Biochemist: A histidine, flanked by an arginine and close to a phenylalanine, lines a pocket in our target, a bacterial GrpB family protein. We have a 69-residue minibinder to go with it.

Target: MSTPIDVVPYDPEWPQIFERLHRRLKAHLGDLALRIEHVGSTAVPGLSAKSIIDLDVVIRGGADLTEAITALRRLGYAHEGDGGIQGREMFTTPADAPPHHLYVCAAGNRELARHLAFRDLLRAEPMTARAYADLKADLAVRFRDDRRGYSEAKGAFIEQALSSIISRVLR

Starting binder: QSRRLLIKAALYLLIYIYYANNGGEDLLERVQNADLDEDELLDILRSVLEDGEDQRDSDYSSSDDDDYY

Structural biologist: That histidine is target H115. The binder's tail reaches it through Y68 and Y69, while its first helix lies across the target's helices. All structures and binding effects here are computed estimates, untested by experiment.

Biochemist: Binder S2 touches target A124, A9 meets A117 and I165, and L14 meets I166. Tell me whether S2R/A9E/L14M affects binding.

Structural biologist: It seems to: predicted binding weakens, and no reliable pose emerges. Glutamate may suit the nonpolar spot at position 9 poorly, but the changes can't be separated.

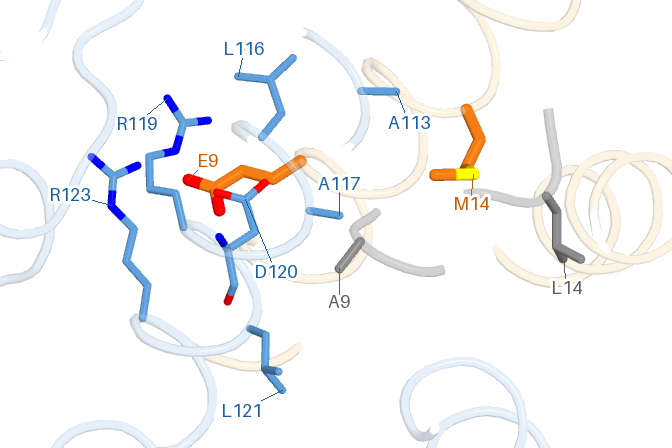
A9E and L14M, overlaid on the earlier pose near target A117, D120 and L121, with old side chains gray, new ones orange and target residues blue. Each close-up shows one of several predicted models, with close polar atoms joined by dashes; some don't hold up in repeat predictions, and the text doesn't count them.

Biochemist: Binder L13 rests against target R114, A117, L162 and I165. What is the net effect of L13K?

Structural biologist: A large predicted gain, so this becomes the working design. K13 hydrogen-bonds to the backbone of L162 and S163 and lies along L162, I165 and I166. Its carbon chain probably preserves nonpolar contact while the amine adds an anchor.

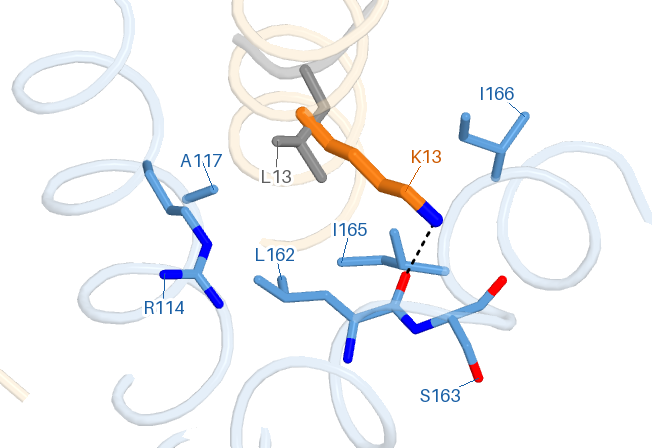
L13K beside target L162, S163, I165 and I166.

Biochemist: Binder K8 only grazes target D120. Would you expect K8R to help?

Structural biologist: No, predicted engagement seems unaffected, so K8 stays. Arginine forms a salt bridge with D120, but repulsion from target R119 and R123 may cancel the benefit.

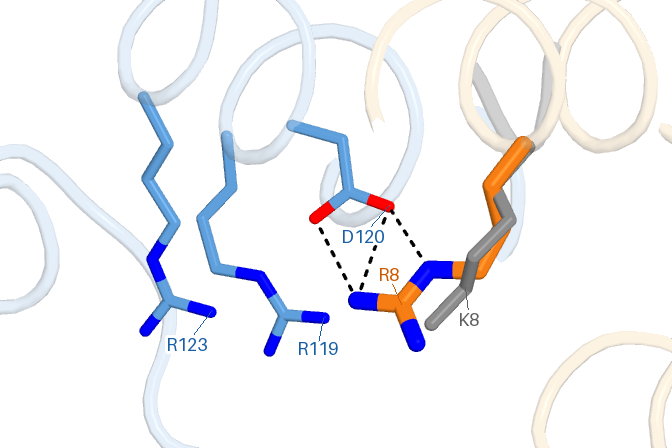
K8R with target R119, D120 and R123.

Biochemist: Binder R3 hydrogen-bonds to target V169's backbone, L5 touches D120, R123 and A124, and K13 holds its backbone bonds. Is the effect of R3H/L5W/K13E positive, negative or null?

Structural biologist: Strongly negative in the prediction, and the pose shifts. H3 has no lasting contact, and W5 trades R123 for L121. E13 pairs with R114 but cannot donate hydrogen bonds to backbone carbonyls, plausibly part of the loss.

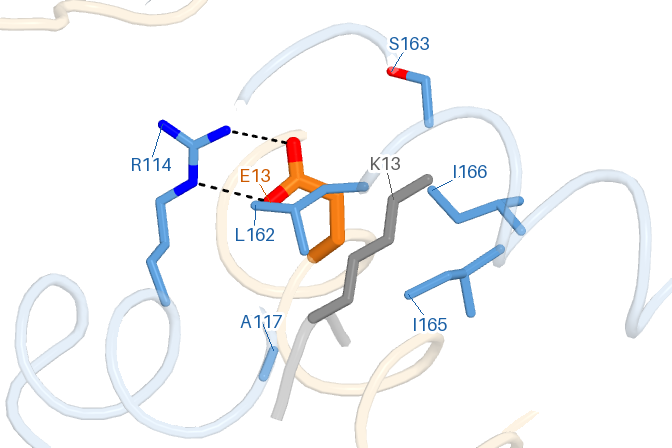
K13E among target R114, L162, S163 and I166.

Biochemist: Tell me whether L5F alone, at that contact with target D120, R123 and A124, affects binding.

Structural biologist: It doesn't appear to in the model. The ring meets the same residues, so extra bulk seems to buy nothing. L5 stays.

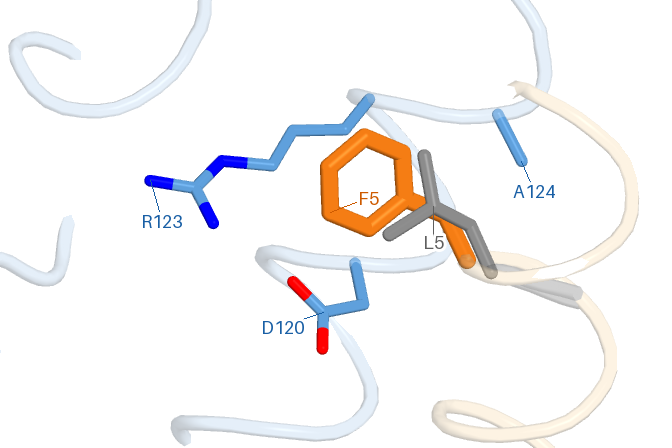
L5F beside target D120, R123 and A124.

Biochemist: Binder L6 nestles among target A124, E125, I165 and V169. What does L6N do overall?

Structural biologist: It gives a large predicted loss, with no dependable placement of the binder. A polar amide probably can't replace leucine on this mostly nonpolar patch.

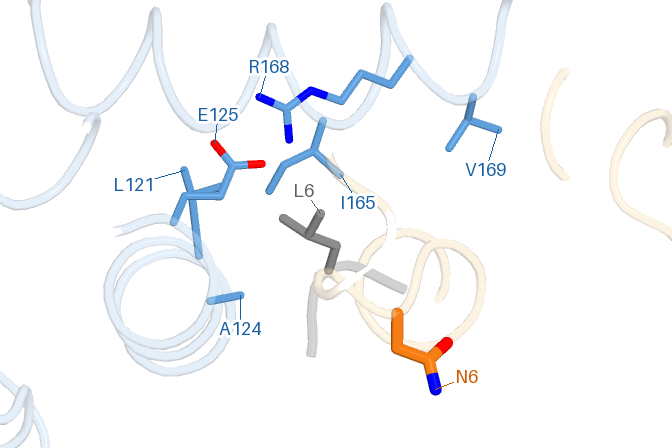
L6N near target A124, E125, I165 and V169.

Biochemist: Binder N21 hydrogen-bonds to target N109, and L28 touches L112 and A113. Y69 bonds to R114 and Y132 and contacts H115, F118 and I158. Should N21D/L28I/Y69F help?

Structural biologist: No, modelled engagement is about the same, and the working design stands. D21 loses the N109 bond, and I28 moves to G108. F69 gives up the R114 bond but stays in the pocket, its backbone bonding to S41, Y132 and K154. The hydroxyl looks dispensable here.

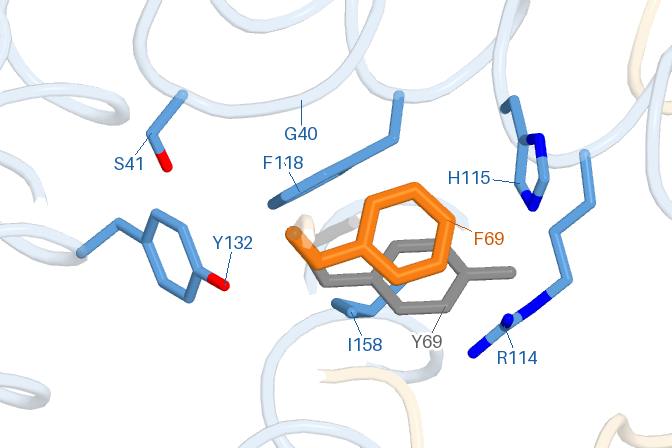
Y69F among target S41, R114, H115, F118 and Y132.

Biochemist: Binder L5 touches target D120, R123 and A124, L14 covers I166, and D66 brushes S151. Is L5V/L14K/D66N positive, negative or null?

Structural biologist: Negative, by a large predicted margin. N66 gains hydrogen bonds to S151 and K154, but V5 loses R123 and K14 leaves I166. Lost nonpolar contact may outweigh the new bonds.

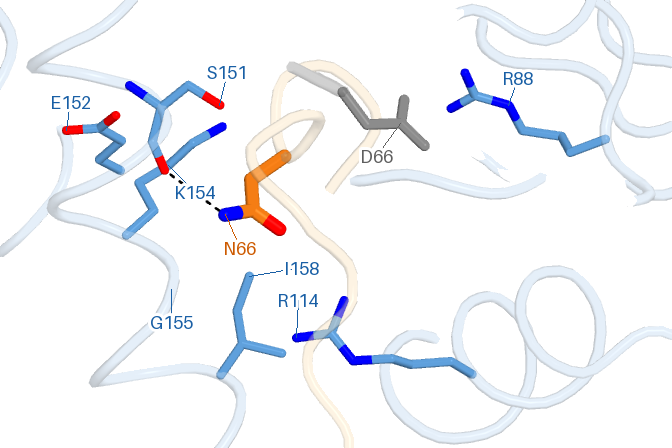
D66N near target S151, K154 and I158.

Biochemist: Binder N21 bonds to target N109, E25 touches A107, and Y69 occupies the pocket. Tell me whether N21Y/E25N/Y69N affects binding.

Structural biologist: It seems to: predicted binding weakens sharply, leaving no trustworthy pose. Removing the ring beside H115 and F118 is a plausible cause, though not isolated.

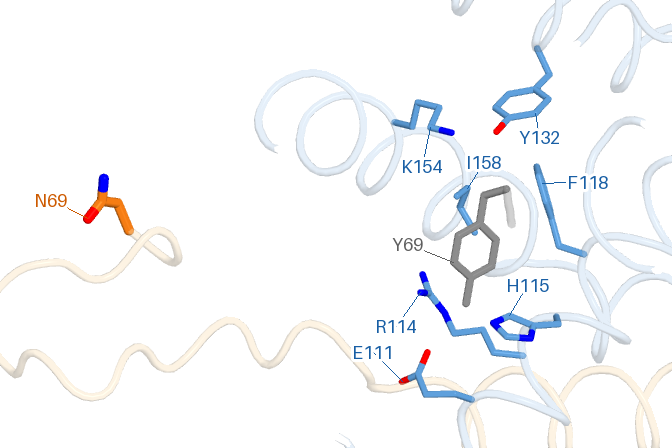
Y69N, overlaid on the earlier pose near target R114, H115 and F118.

Biochemist: Binder Q32 lies against target R35 and L116 and hydrogen-bonds to E37. What is the net effect of Q32L?

Structural biologist: None is predicted, so Q32 stays. Leucine touches the same residues, perhaps making up in nonpolar contact for the missing bond.

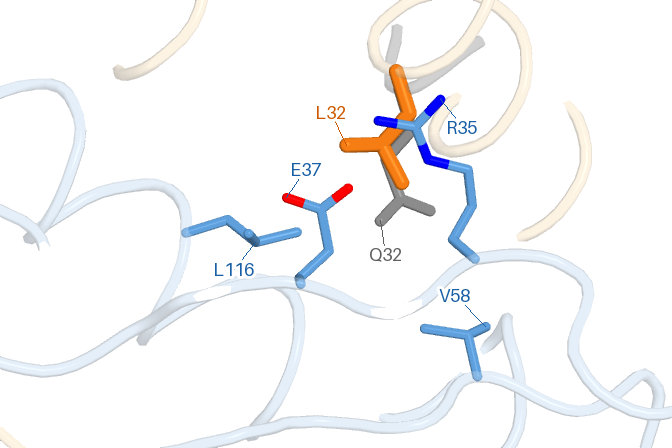
Q32L with target R35, E37 and L116.

Biochemist: Binder L6 sits by target I165 and V169, Y16 spans R110, A113, R114 and L162, and Y69 fills the pocket. Would you expect L6A/Y16F/Y69F to help?

Structural biologist: No, it should hinder engagement. A6 keeps only I165, F16 keeps only R110 and R114, and F69 merely skims R114. Binder K13 also loses its backbone bonds. Since Y69F was tolerated earlier, I suspect the helix changes, particularly the shrunken side chain at 6.

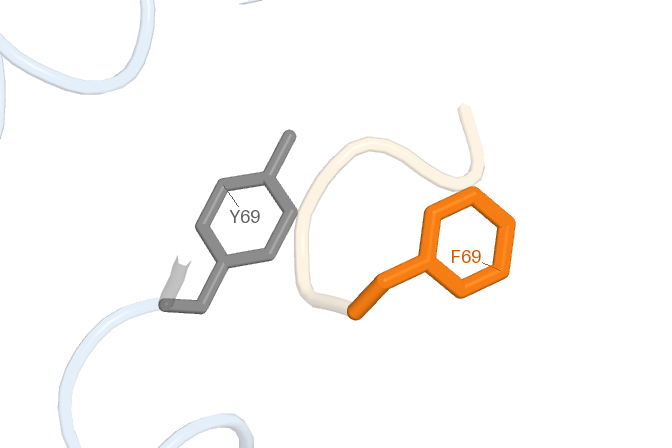
Y69F, with the old binder overlaid on the new pose and no target residue near enough to draw.

Biochemist: Binder L28 touches target L112 and A113, D64 sits near the like-charged E152, and Y69 lies against H115 and F118. Which way does L28M/D64F/Y69F move affinity?

Structural biologist: The predicted effect is positive, and this becomes the working design. M28 extends its contacts to G108 and L116. F64 removes the repulsion and covers R114, I158 and L162. F69 settles among G40, S41, H115, F118, R119, L122 and Y132, its backbone bonding to S41, Y132 and K136. Broader nonpolar burial probably helps, but no single change can take the credit.

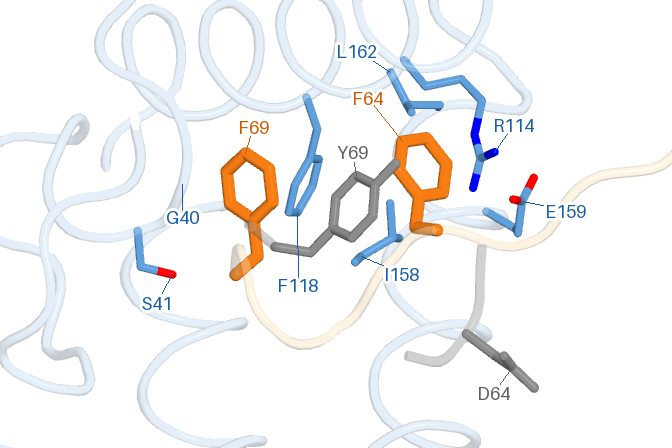
Y69F and D64F among target S41, R114, F118, I158 and L162.

Biochemist: Binder L5 still meets target D120, R123 and A124. Tell me whether L5I matters.

Structural biologist: It doesn't appear to in the prediction. Isoleucine loses R123 but keeps the others, suggesting that exact shape matters little here. L5 stays.

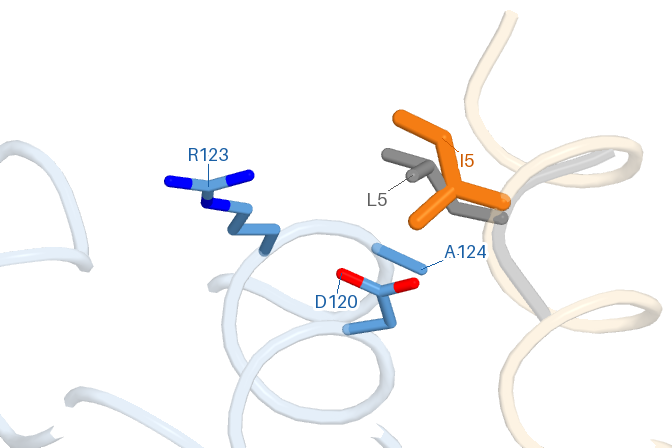
L5I beside target D120, R123 and A124.

Biochemist: Binder E25 leans on target A107. What is the net effect of E25A?

Structural biologist: No net effect is predicted, and E25 stays. Alanine still reaches A107, so the carboxylate probably contributes little.

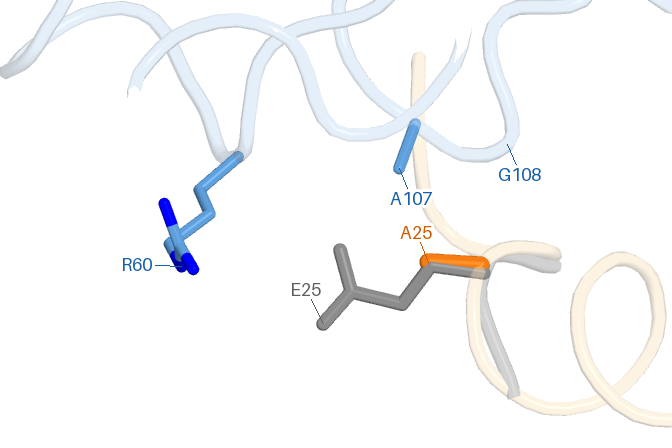
E25A near target R60, A107 and G108.

Biochemist: Binder Y19, in a loop, hydrogen-bonds through its backbone to target R110. Would Y19A help?

Structural biologist: No, it should hinder engagement severely, and the model finds no convincing pose. The contacts don't explain this, since alanine has the same backbone. The ring may support the binder's own shape.

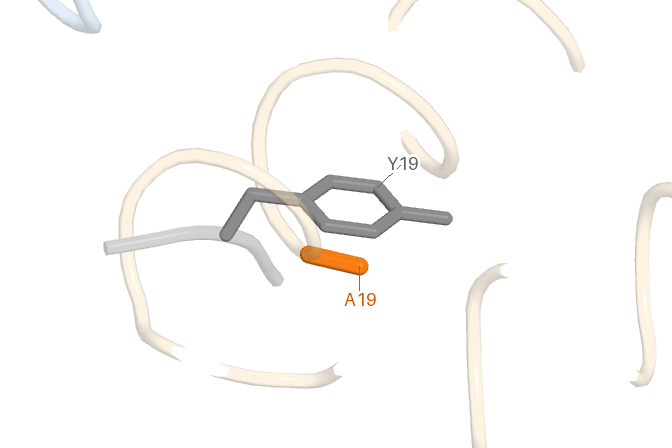
Y19A, with no target residue near enough to draw.

Biochemist: Binder L5 touches target D120, R123 and A124, Y60 touches R110, and S61 has no stable partner. Is L5N/Y60F/S61A positive, negative or null?

Structural biologist: Negative, as modelled. N5 loses R123, F60 moves to R114 and L162, and A61 meets G155, I158 and E159. Meanwhile, binder K13 loses its S163 bond and Y16 its R110 bond, so the loop's new contacts may come at the helix's expense.

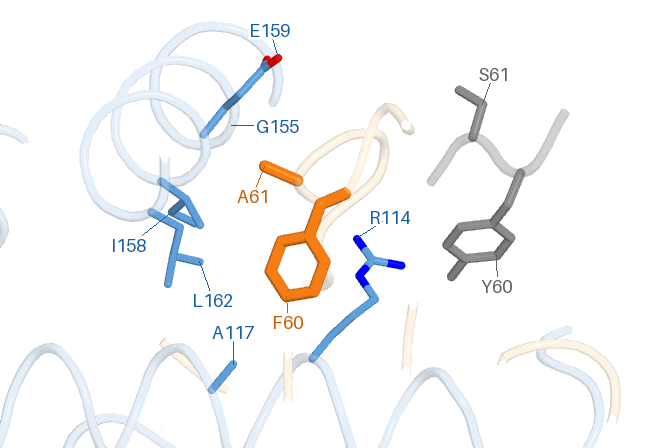
Y60F and S61A near target R114, I158 and L162, with the old binder overlaid on the new pose.

Biochemist: Binder A9 touches target A117, D120 and L121, A20 grazes R110, and D57 forms a salt bridge with R110. Tell me whether A9V/A20P/D57E affects binding.

Structural biologist: It doesn't appear to in the model, so the working design stands. V9 adds I165, P20 still only brushes R110, and E57 loses the bridge. These effects may be small or may offset one another.

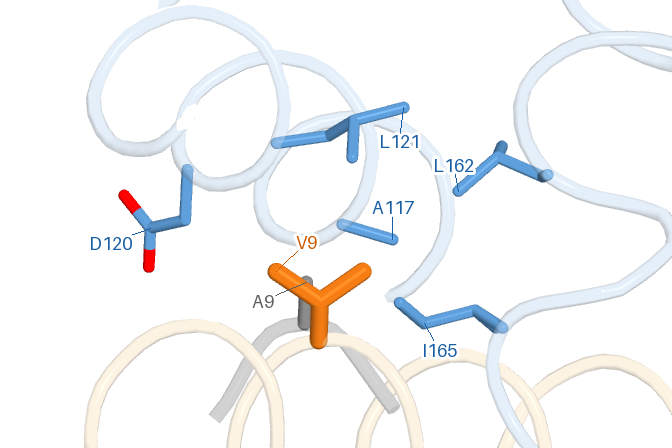
A9V among target A117, D120, L121 and I165.

Biochemist: Which design comes out best overall?

Structural biologist: The one carrying L13K/L28M/D64F/Y69F, predicted to bind far better than the start, with a confidently modelled interface.

Its sequence: QSRRLLIKAALYKLIYIYYANNGGEDLMERVQNADLDEDELLDILRSVLEDGEDQRDSDYSSSFDDDYF

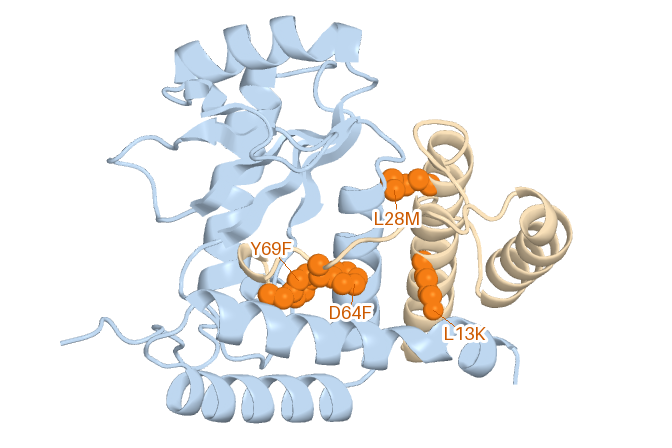
The whole final complex, with the target pale blue, the binder pale orange and side chains differing from the start as orange spheres.

Biochemist: So what does this target want from a binder?

Structural biologist: On the binder's first helix, the predictions favor lysine at 13, reaching the backbone of target L162 and S163, and leucine at 6, against A124 and I165. They also support a small nonpolar residue at 9 and keeping L14, Y16 and the loop's Y19. In the tail, they favor an aromatic ring at 69 beside target H115 and F118, next to binder Y68, which bonds to target D56 but was never varied. Methionine at 28 and phenylalanine at 64 are favored as a set with F69.

Binder positions 8, 25 and 32 look tolerant, and 5 accepts leucine, isoleucine or phenylalanine. The predictions argue against asparagine at 6 and alanine at 19. Less certainly, because they came with other changes, they disfavor glutamate at 9 or 13, lysine at 14 and asparagine at 69.